# Designing a minibinder for a DUF503 protein

The target is a DUF503 domain-containing protein from Actinomycetota.

Target sequence: MEAAAMRFELSIPATRSLKEKRSVLRPVVEGLRKTASYSVAEVDHHDLWRRAGLGVALVATNRRELERLMQRAEHYLDRRSEVDVTEVLISYLDHPEPGLR

Starting binder: MSDEELDREDERRLIEAELAIVAFTREYGRLAARGDPEDEERLEEIAAFIAHLERQAAEIEERLRRRRARRS

Folding the sequences together gives this model.
Amino acid sequence: MEAAAMRFELSIPATRSLKEKRSVLRPVVEGLRKTASYSVAEVDHHDLWRRAGLGVALVATNRRELERLMQRAEHYLDRRSEVDVTEVLISYLDHPEPGLR
Amino acid sequence: MSDEELDREDERRLIEAELAIVAFTREYGRLAARGDPEDEERLEEIAAFIAHLERQAAEIEERLRRRRARRS
């Protein structure tokens, strides 16, 4: 079992309020959640209208599948016209030891 | 790195841990809903990941608390 956390830095150039930002992000986030079993939330820039840090956590049976799912999440966001991905940061999560608590 | 920068990094790591816990909890629920006895070992592995992440989050919270307590 493999796990990773991704952080997407997003630019949202068309928004003029936090309410508009939320309206733009909600369908993007919901669509990403439907693409695969991602855990998705805003993790940075909560007070900025035109920026968002979007966190995506995922699990997979092995490293190859994990990387496939990460590429899929990136591709999904790259296709959305509402947001521009300016940076992607990836952190692989530590494995627990067998029988660990 | 300044204490403020260390605090921000720890806060980001806490959010990342929480997202991972959510991802594992949803995967646990998805697999458990299948009711397949062959998934039992995988369900146990997911539970172990969650417990590990909860311990990591507690360590980060304690580190934040101690660093903030050292500042006057």
């Amino acid at each position: 079992m493999e796990a990773a956390a991704m952080r997407f830095e997003l630019s949202i150039p068309a928004t003029r309020s936090l309410k508009e930002k939320r309206s733009v992000l909600r369908p993007v986030v919901e669509g990403l959640r439907k693409t695969a079993s991602y855990s998705v939330a805003e993790v940075d820039h909560h007070d900025l209208w035109r920026r968002a840090g979007l966190g995506v956590a995922l699990v997979a049976t092995n490293r190859r599948e994990l990387e496939r799912l990460m590429q899929r999440a990136e591709h999904y966001l790259d296709r959305r016209s509402e947001v521009d991905v300016t940076e992607v940061l990836i952190s692989y999560l530590d494995h627990p030891e067998p029988g660990l608590r | 790195m300044s204490d403020e920068e260390l605090d921000r990094e720890d806060e980001r790591r806490l959010i990342e841990a929480e997202l991972a816990i959510v991802a594992f909890t949803r995967e646990y629920g998805r697999l458990a809903a299948r009711g397949d006895p062959e998934d039992e070992e995988r369900l146990e592995e997911i539970a172990a990941f969650i417990a590990h992440l909860e311990r990591q989050a507690a360590e980060i919270e304690e580190r934040l608390r101690r660093r903030r307590a050292r500042r006057s």

The complexes described here are computed models, and every binding outcome is a prediction drawn from them, not a measurement.

## Helix 1 and the target's strands

The first trial makes the substitution A23G in helix 1 of the starting binder, our initial baseline. The alanine grazes target S39, A57 and V59. Predicted affinity falls. The variant has no reliable placement, perhaps because glycine removes a useful methyl group and loosens the helix.

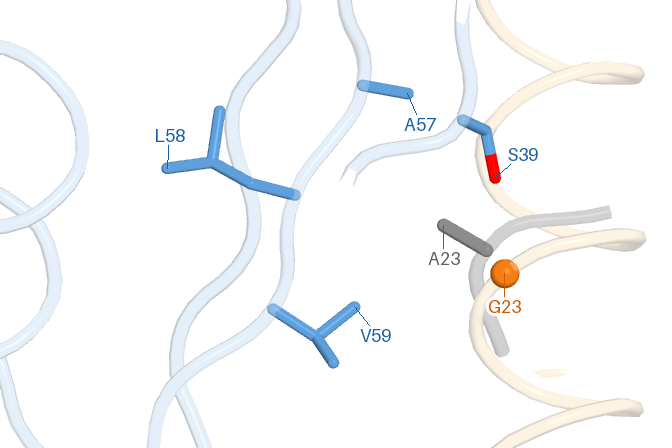
A23G near target S39, A57 and V59, with the old side chain gray, the new one orange and target residues blue. In every panel, a dashed line is a polar contact in that particular model; the text follows the consensus of the predictions, so the two can differ.

E16K reverses the charge of a residue lightly touching target A5. The variant is predicted to bind far more weakly. Its position is uncertain, but a positive lysine may be unwelcome so near target R7.

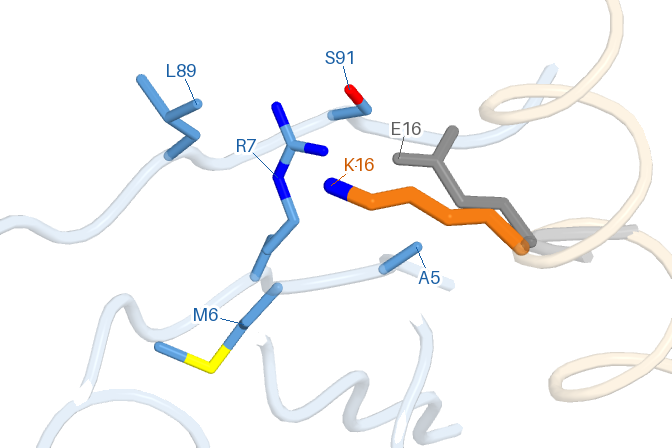
E16K laid onto the baseline's pose, near target A5, R7 and S91.

Next comes L19S. The leucine lies against target S39, V40, A41 and G55, with a backbone hydrogen bond to S39. Predicted affinity drops sharply. No convincing complex emerges, probably because a small polar serine cannot cover this stretch of strands as leucine does.

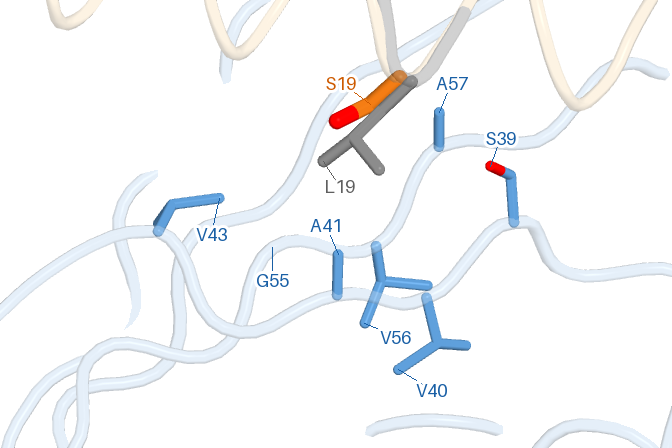
L19S laid onto the baseline's pose, near target S39, V40, A41 and G55.

## Helix 2 and the target's chain ends

F49W enlarges a helix 2 ring that rests on target M1, H95 and P96. The variant is predicted to bind much more tightly and becomes the baseline. Tryptophan keeps those partners and adds target A3, L93 and D94, so its broader ring likely bridges the target's two ends better. Binder F24 also reaches target M1 and binder H52 hydrogen-bonds to the target's D94 backbone, while binder L19 leaves target A41.

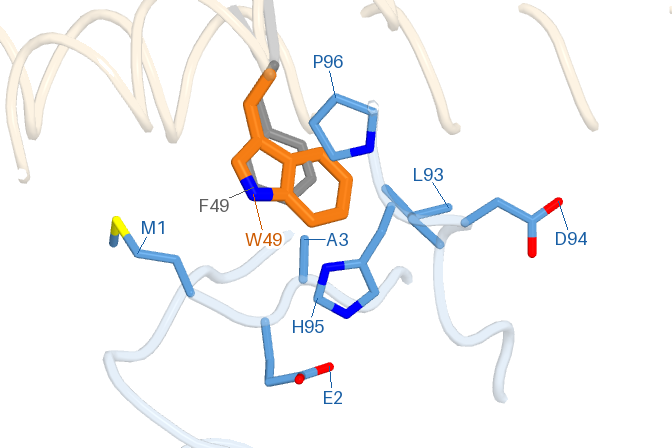
F49W among target M1, A3 and L93 to P96.

E45F replaces a glutamate that touches target M1 and hydrogen-bonds to its backbone. By the model, this variant is far less likely to bind. It finds no dependable pose, plausibly because phenylalanine's side chain cannot make that bond.

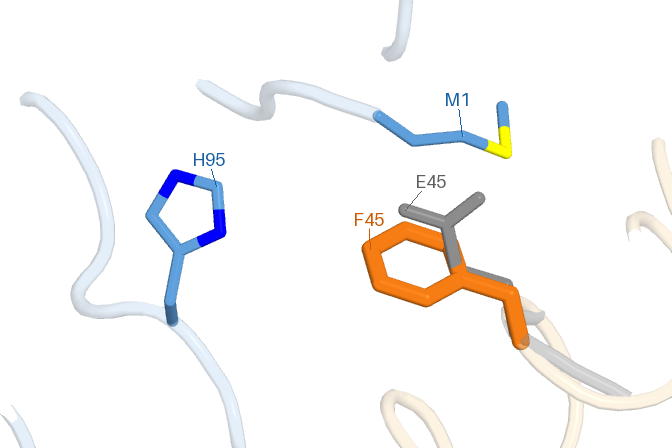
E45F laid onto the baseline's pose, near target M1 and H95.

## The length of helix 1

R12W changes an arginine lying against target R7. Predicted affinity rises, and the substitution joins F49W in the baseline. Tryptophan touches both R7 and V43 of the target. The gain may come from removing a positive charge beside another, with the ring offering alternative packing.

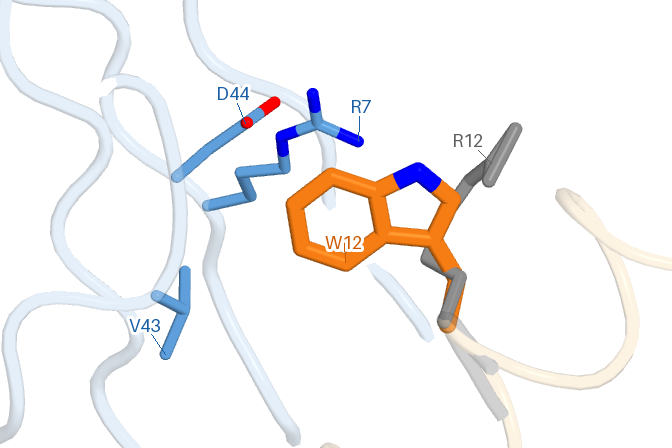
R12W beside target R7 and V43.

R26D alters a residue that hydrogen-bonds to the backbone of target Y38. Predicted affinity barely moves, so the baseline stands. Aspartate makes no lasting target contact, suggesting that the bond contributes little.

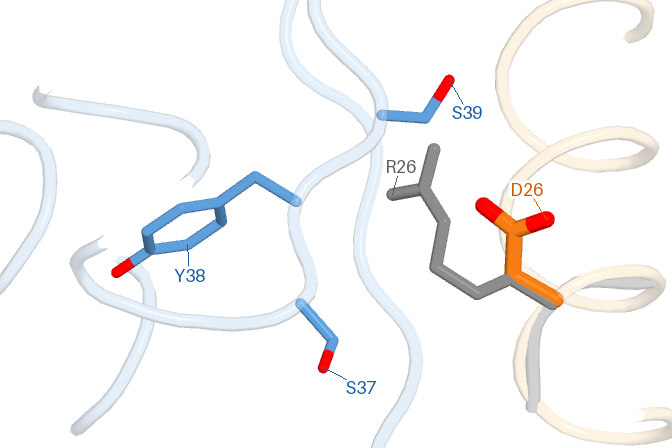
R26D near target S37, Y38 and S39.

A23Y puts a large ring where alanine brushes target S39 and A57 to V59. The variant is predicted to bind more weakly. Tyrosine contacts target S37 to S39, L58 and V59, but binder W12, V22 and E27 lose their respective contacts with target V43, S39 and V59. Its bulk may shift the helix.

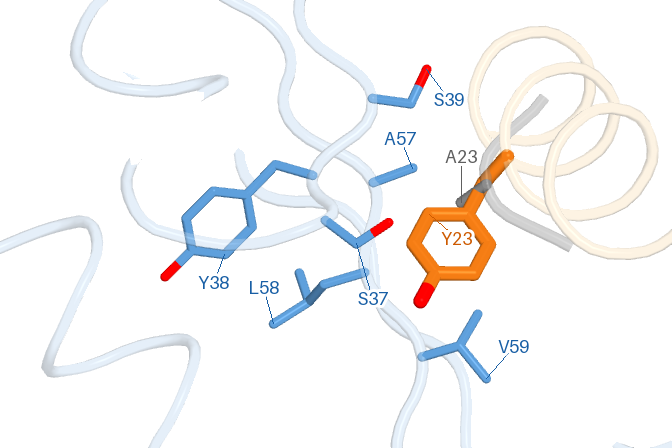
A23Y among target S37 to S39 and A57 to V59.

F24W enlarges the ring sitting on target M1, A3 and V59. Predicted affinity falls steeply. The model cannot place the variant with confidence; this site may lack room for tryptophan.

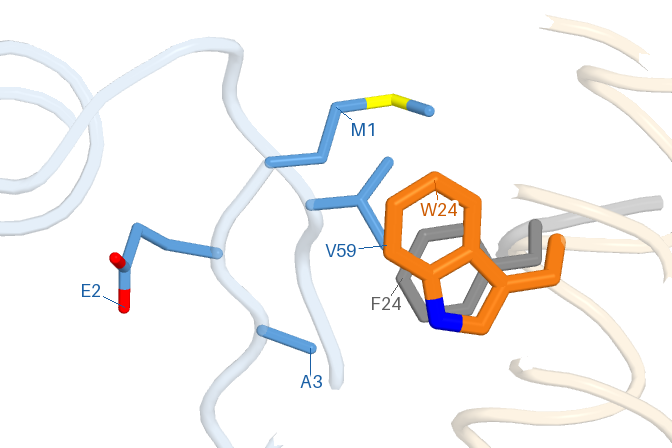
F24W near target M1, A3 and V59.

A20Q lengthens a residue that only skims target A57 and L93. The variant is much less likely to bind, by the model. Glutamine touches target L93 and hydrogen-bonds to the target's L58 backbone, but binder F24 loses target M1, and binder W49 loses both M1 and A3. The longer side chain seems to wedge these rings away.

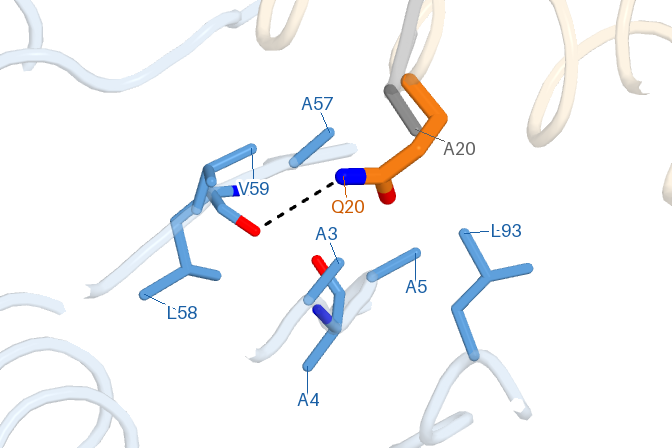
A20Q near target A3, A57, L58 and L93.

W12D trades the ring touching target R7 and V43 for a small acid. Predicted affinity is about the same, and W12 stays. Aspartate forms a salt bridge with target R7, which may offset the lost packing. Two very different residues thus serve here, and neither has arginine's positive charge.

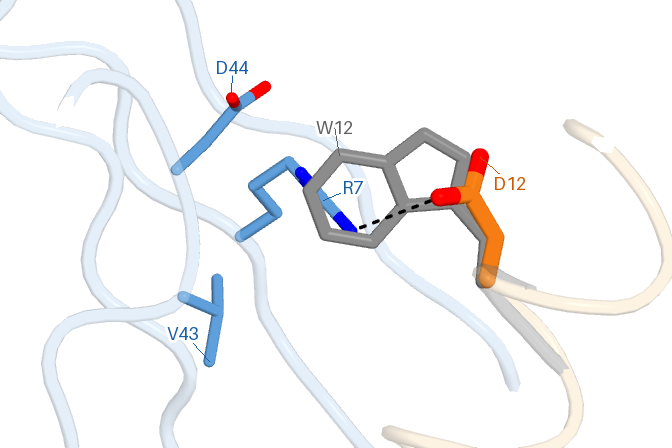
W12D beside target R7 and V43.

E16Q neutralizes a glutamate that, in this baseline, touches target A5 and hydrogen-bonds to target S91. The variant is predicted to bind more tightly, so Q16 is carried forward. Both interactions persist, and binder W12 gains contact with target G55. A neutral amide may be easier to bury here than either glutamate or lysine.

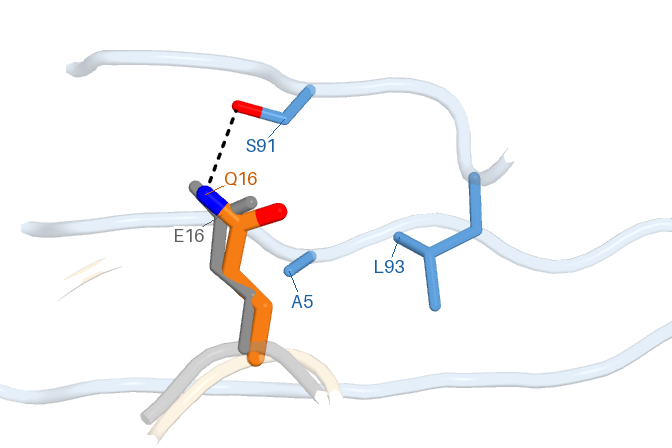
E16Q near target A5, S91 and L93.

T25R changes a residue with no consistent target contact. Predicted affinity holds level, and T25 is retained. Arginine does not engage the target either, which probably explains the indifference.

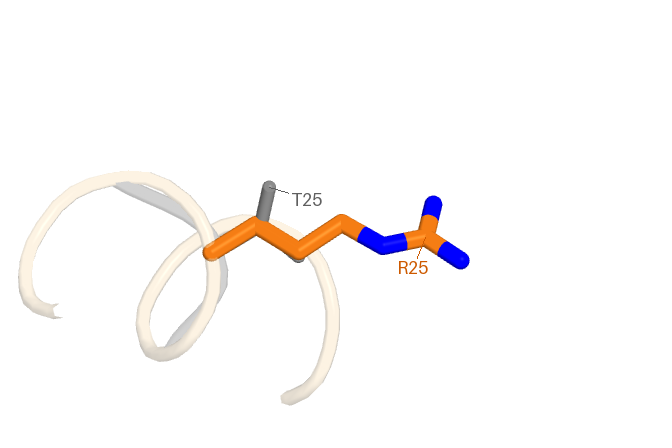
T25R, with no target residue close enough to be drawn.

I15V shortens a side chain resting on target V43. The variant is predicted to bind about as tightly, leaving the baseline unchanged. Valine still reaches V43, so isoleucine's extra carbon appears dispensable.

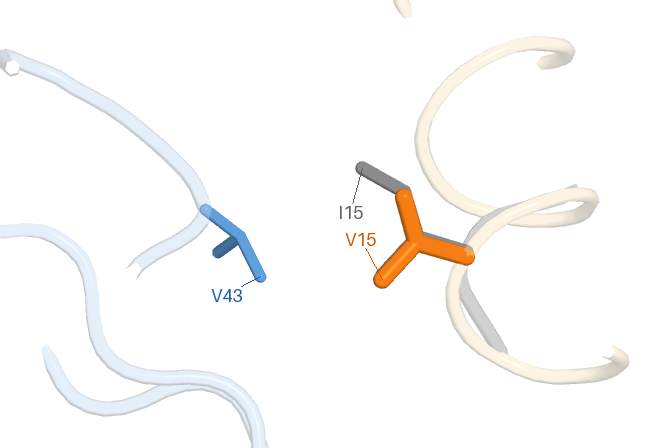
I15V beside target V43.

A23E puts an acid in place of the alanine grazing target S39, A57 and V59. Predicted affinity declines. Glutamate hydrogen-bonds to target S37 and S39, including the S39 backbone, and touches target Y38 and V59. Binder W12 and L19 gain contact with target A5 and A41, respectively, but L19 loses its backbone bond to S39. With glycine and tyrosine also unfavorable, alanine seems the right size to seat the helix.

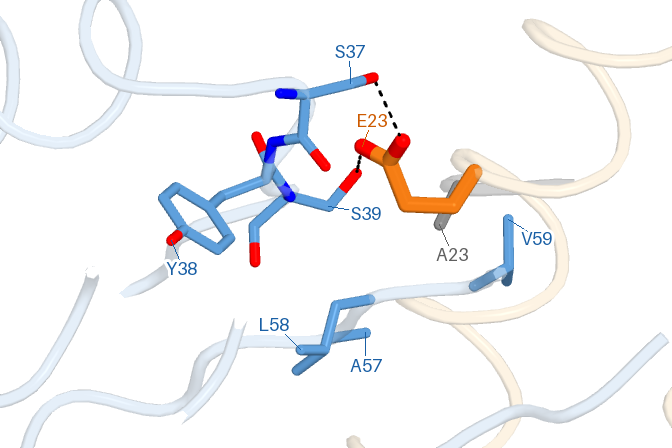
A23E near target S37, Y38, S39 and V59.

## Around target M1 and the C-terminal loop

W49I removes the ring spanning target M1, A3 and L93 to P96. The variant is predicted to bind far more weakly. It has no trustworthy pose. Isoleucine is hydrophobic too, but presumably lacks the broad, flat surface this site favors.

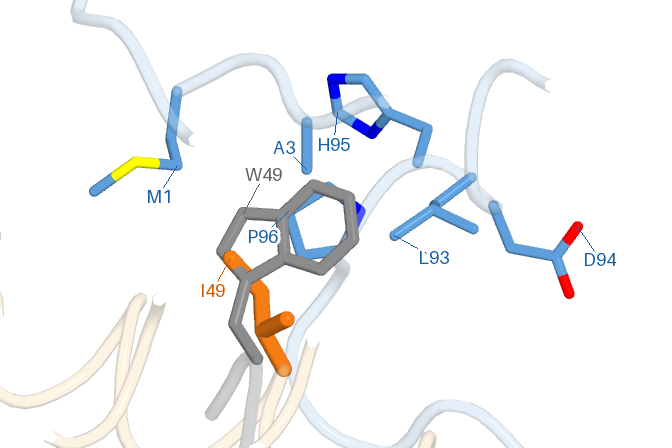
W49I among target M1, A3 and L93 to P96.

H52W replaces a helix 2 histidine that contacts target H95 and P96 and hydrogen-bonds to the target's D94 backbone. By the model, binding becomes less likely. Tryptophan lies against all three without that bond. Binder Q16 gains target L93, but binder W49 loses target M1 and P96, and binder W12 loses target G55. The missing bond and crowding of W49 may both contribute.

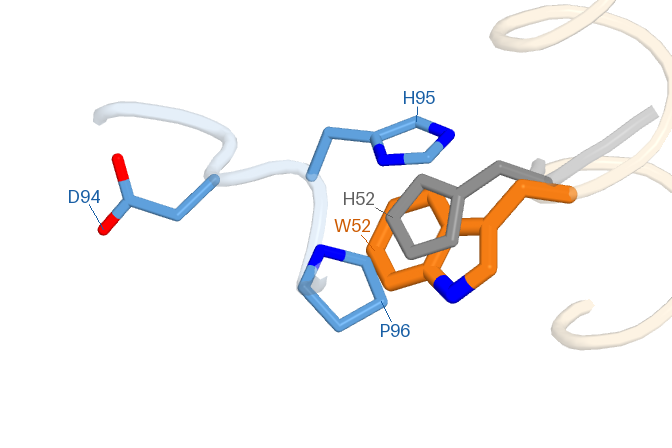
H52W beside target D94, H95 and P96.

F24I swaps the ring on target M1, A3 and V59 for a branched side chain. Predicted affinity falls a long way. Isoleucine keeps only V59, and contacts shift elsewhere: binder A20, A23 and W49 gain partners, while binder W12, L19 and R42 lose target G55, S39 and M1, respectively. Given the tryptophan result, phenylalanine appears to supply reach without excess bulk.

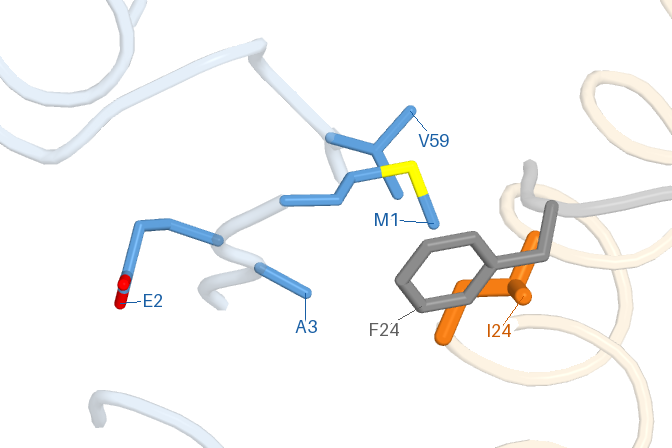
F24I near target M1, A3 and V59.

E44M changes a helix 2 glutamate in faint contact with target R101. Predicted affinity is essentially unchanged, and E44 stays. Methionine finds no stable partner, suggesting that this position is peripheral.

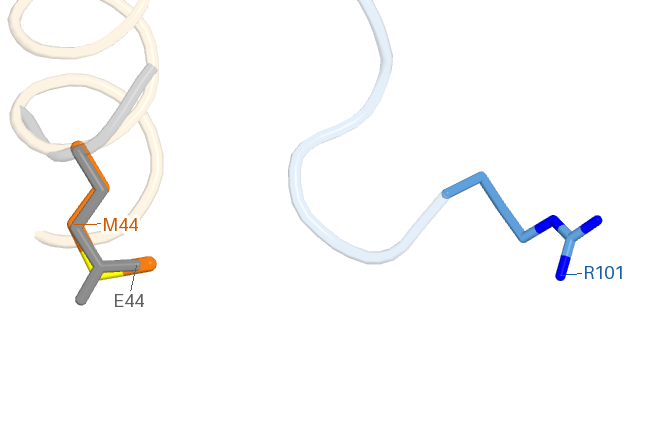
E44M near target R101.

## The complete interface

The best design carries R12W, E16Q and F49W. It is predicted to bind much more tightly than the starting binder, with a confidently modeled interface.

Final binder: MSDEELDREDEWRLIQAELAIVAFTREYGRLAARGDPEDEERLEEIAAWIAHLERQAAEIEERLRRRRARRS

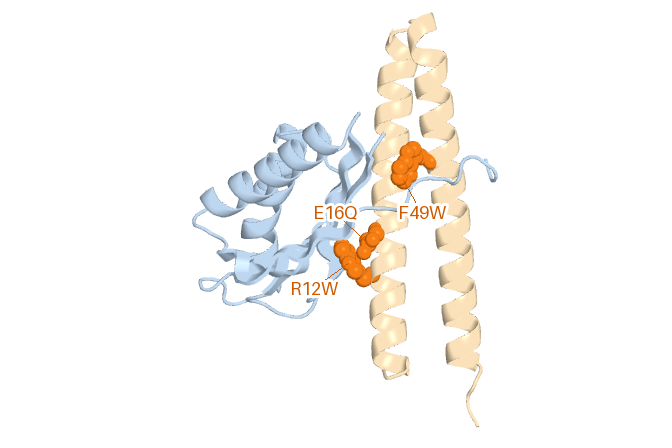
The final complex, with the target pale blue, the binder pale orange and the substituted side chains as orange spheres.

## What this target wants from a binder

At the target's chain ends, the predictions favor aromatic rings of specific sizes: tryptophan at binder position 49, spanning target M1, A3 and L93 to P96, and phenylalanine at 24, covering target M1, A3 and V59. Beside them, binder E45 and H52 hydrogen-bond to the target backbone at M1 and D94, and are favored over the bulky hydrophobic replacements tried.

Along the target's strands, the predictions favor leucine at binder position 19, alanine at 20 and 23, and neutral glutamine at 16, facing target A5 and S91. Binder position 12, next to target R7, accepts tryptophan or aspartate. Binder positions 15, 25, 26 and 44 tolerate the substitutions tried without predicted gain.

The models argue against positive charge near target R7, against shrinking binder residues 19, 24 or 49, against tryptophan at 24 and against glycine at 23. They also disfavor larger side chains at 20 and 23, where new contacts and hydrogen bonds come at the expense of existing ones.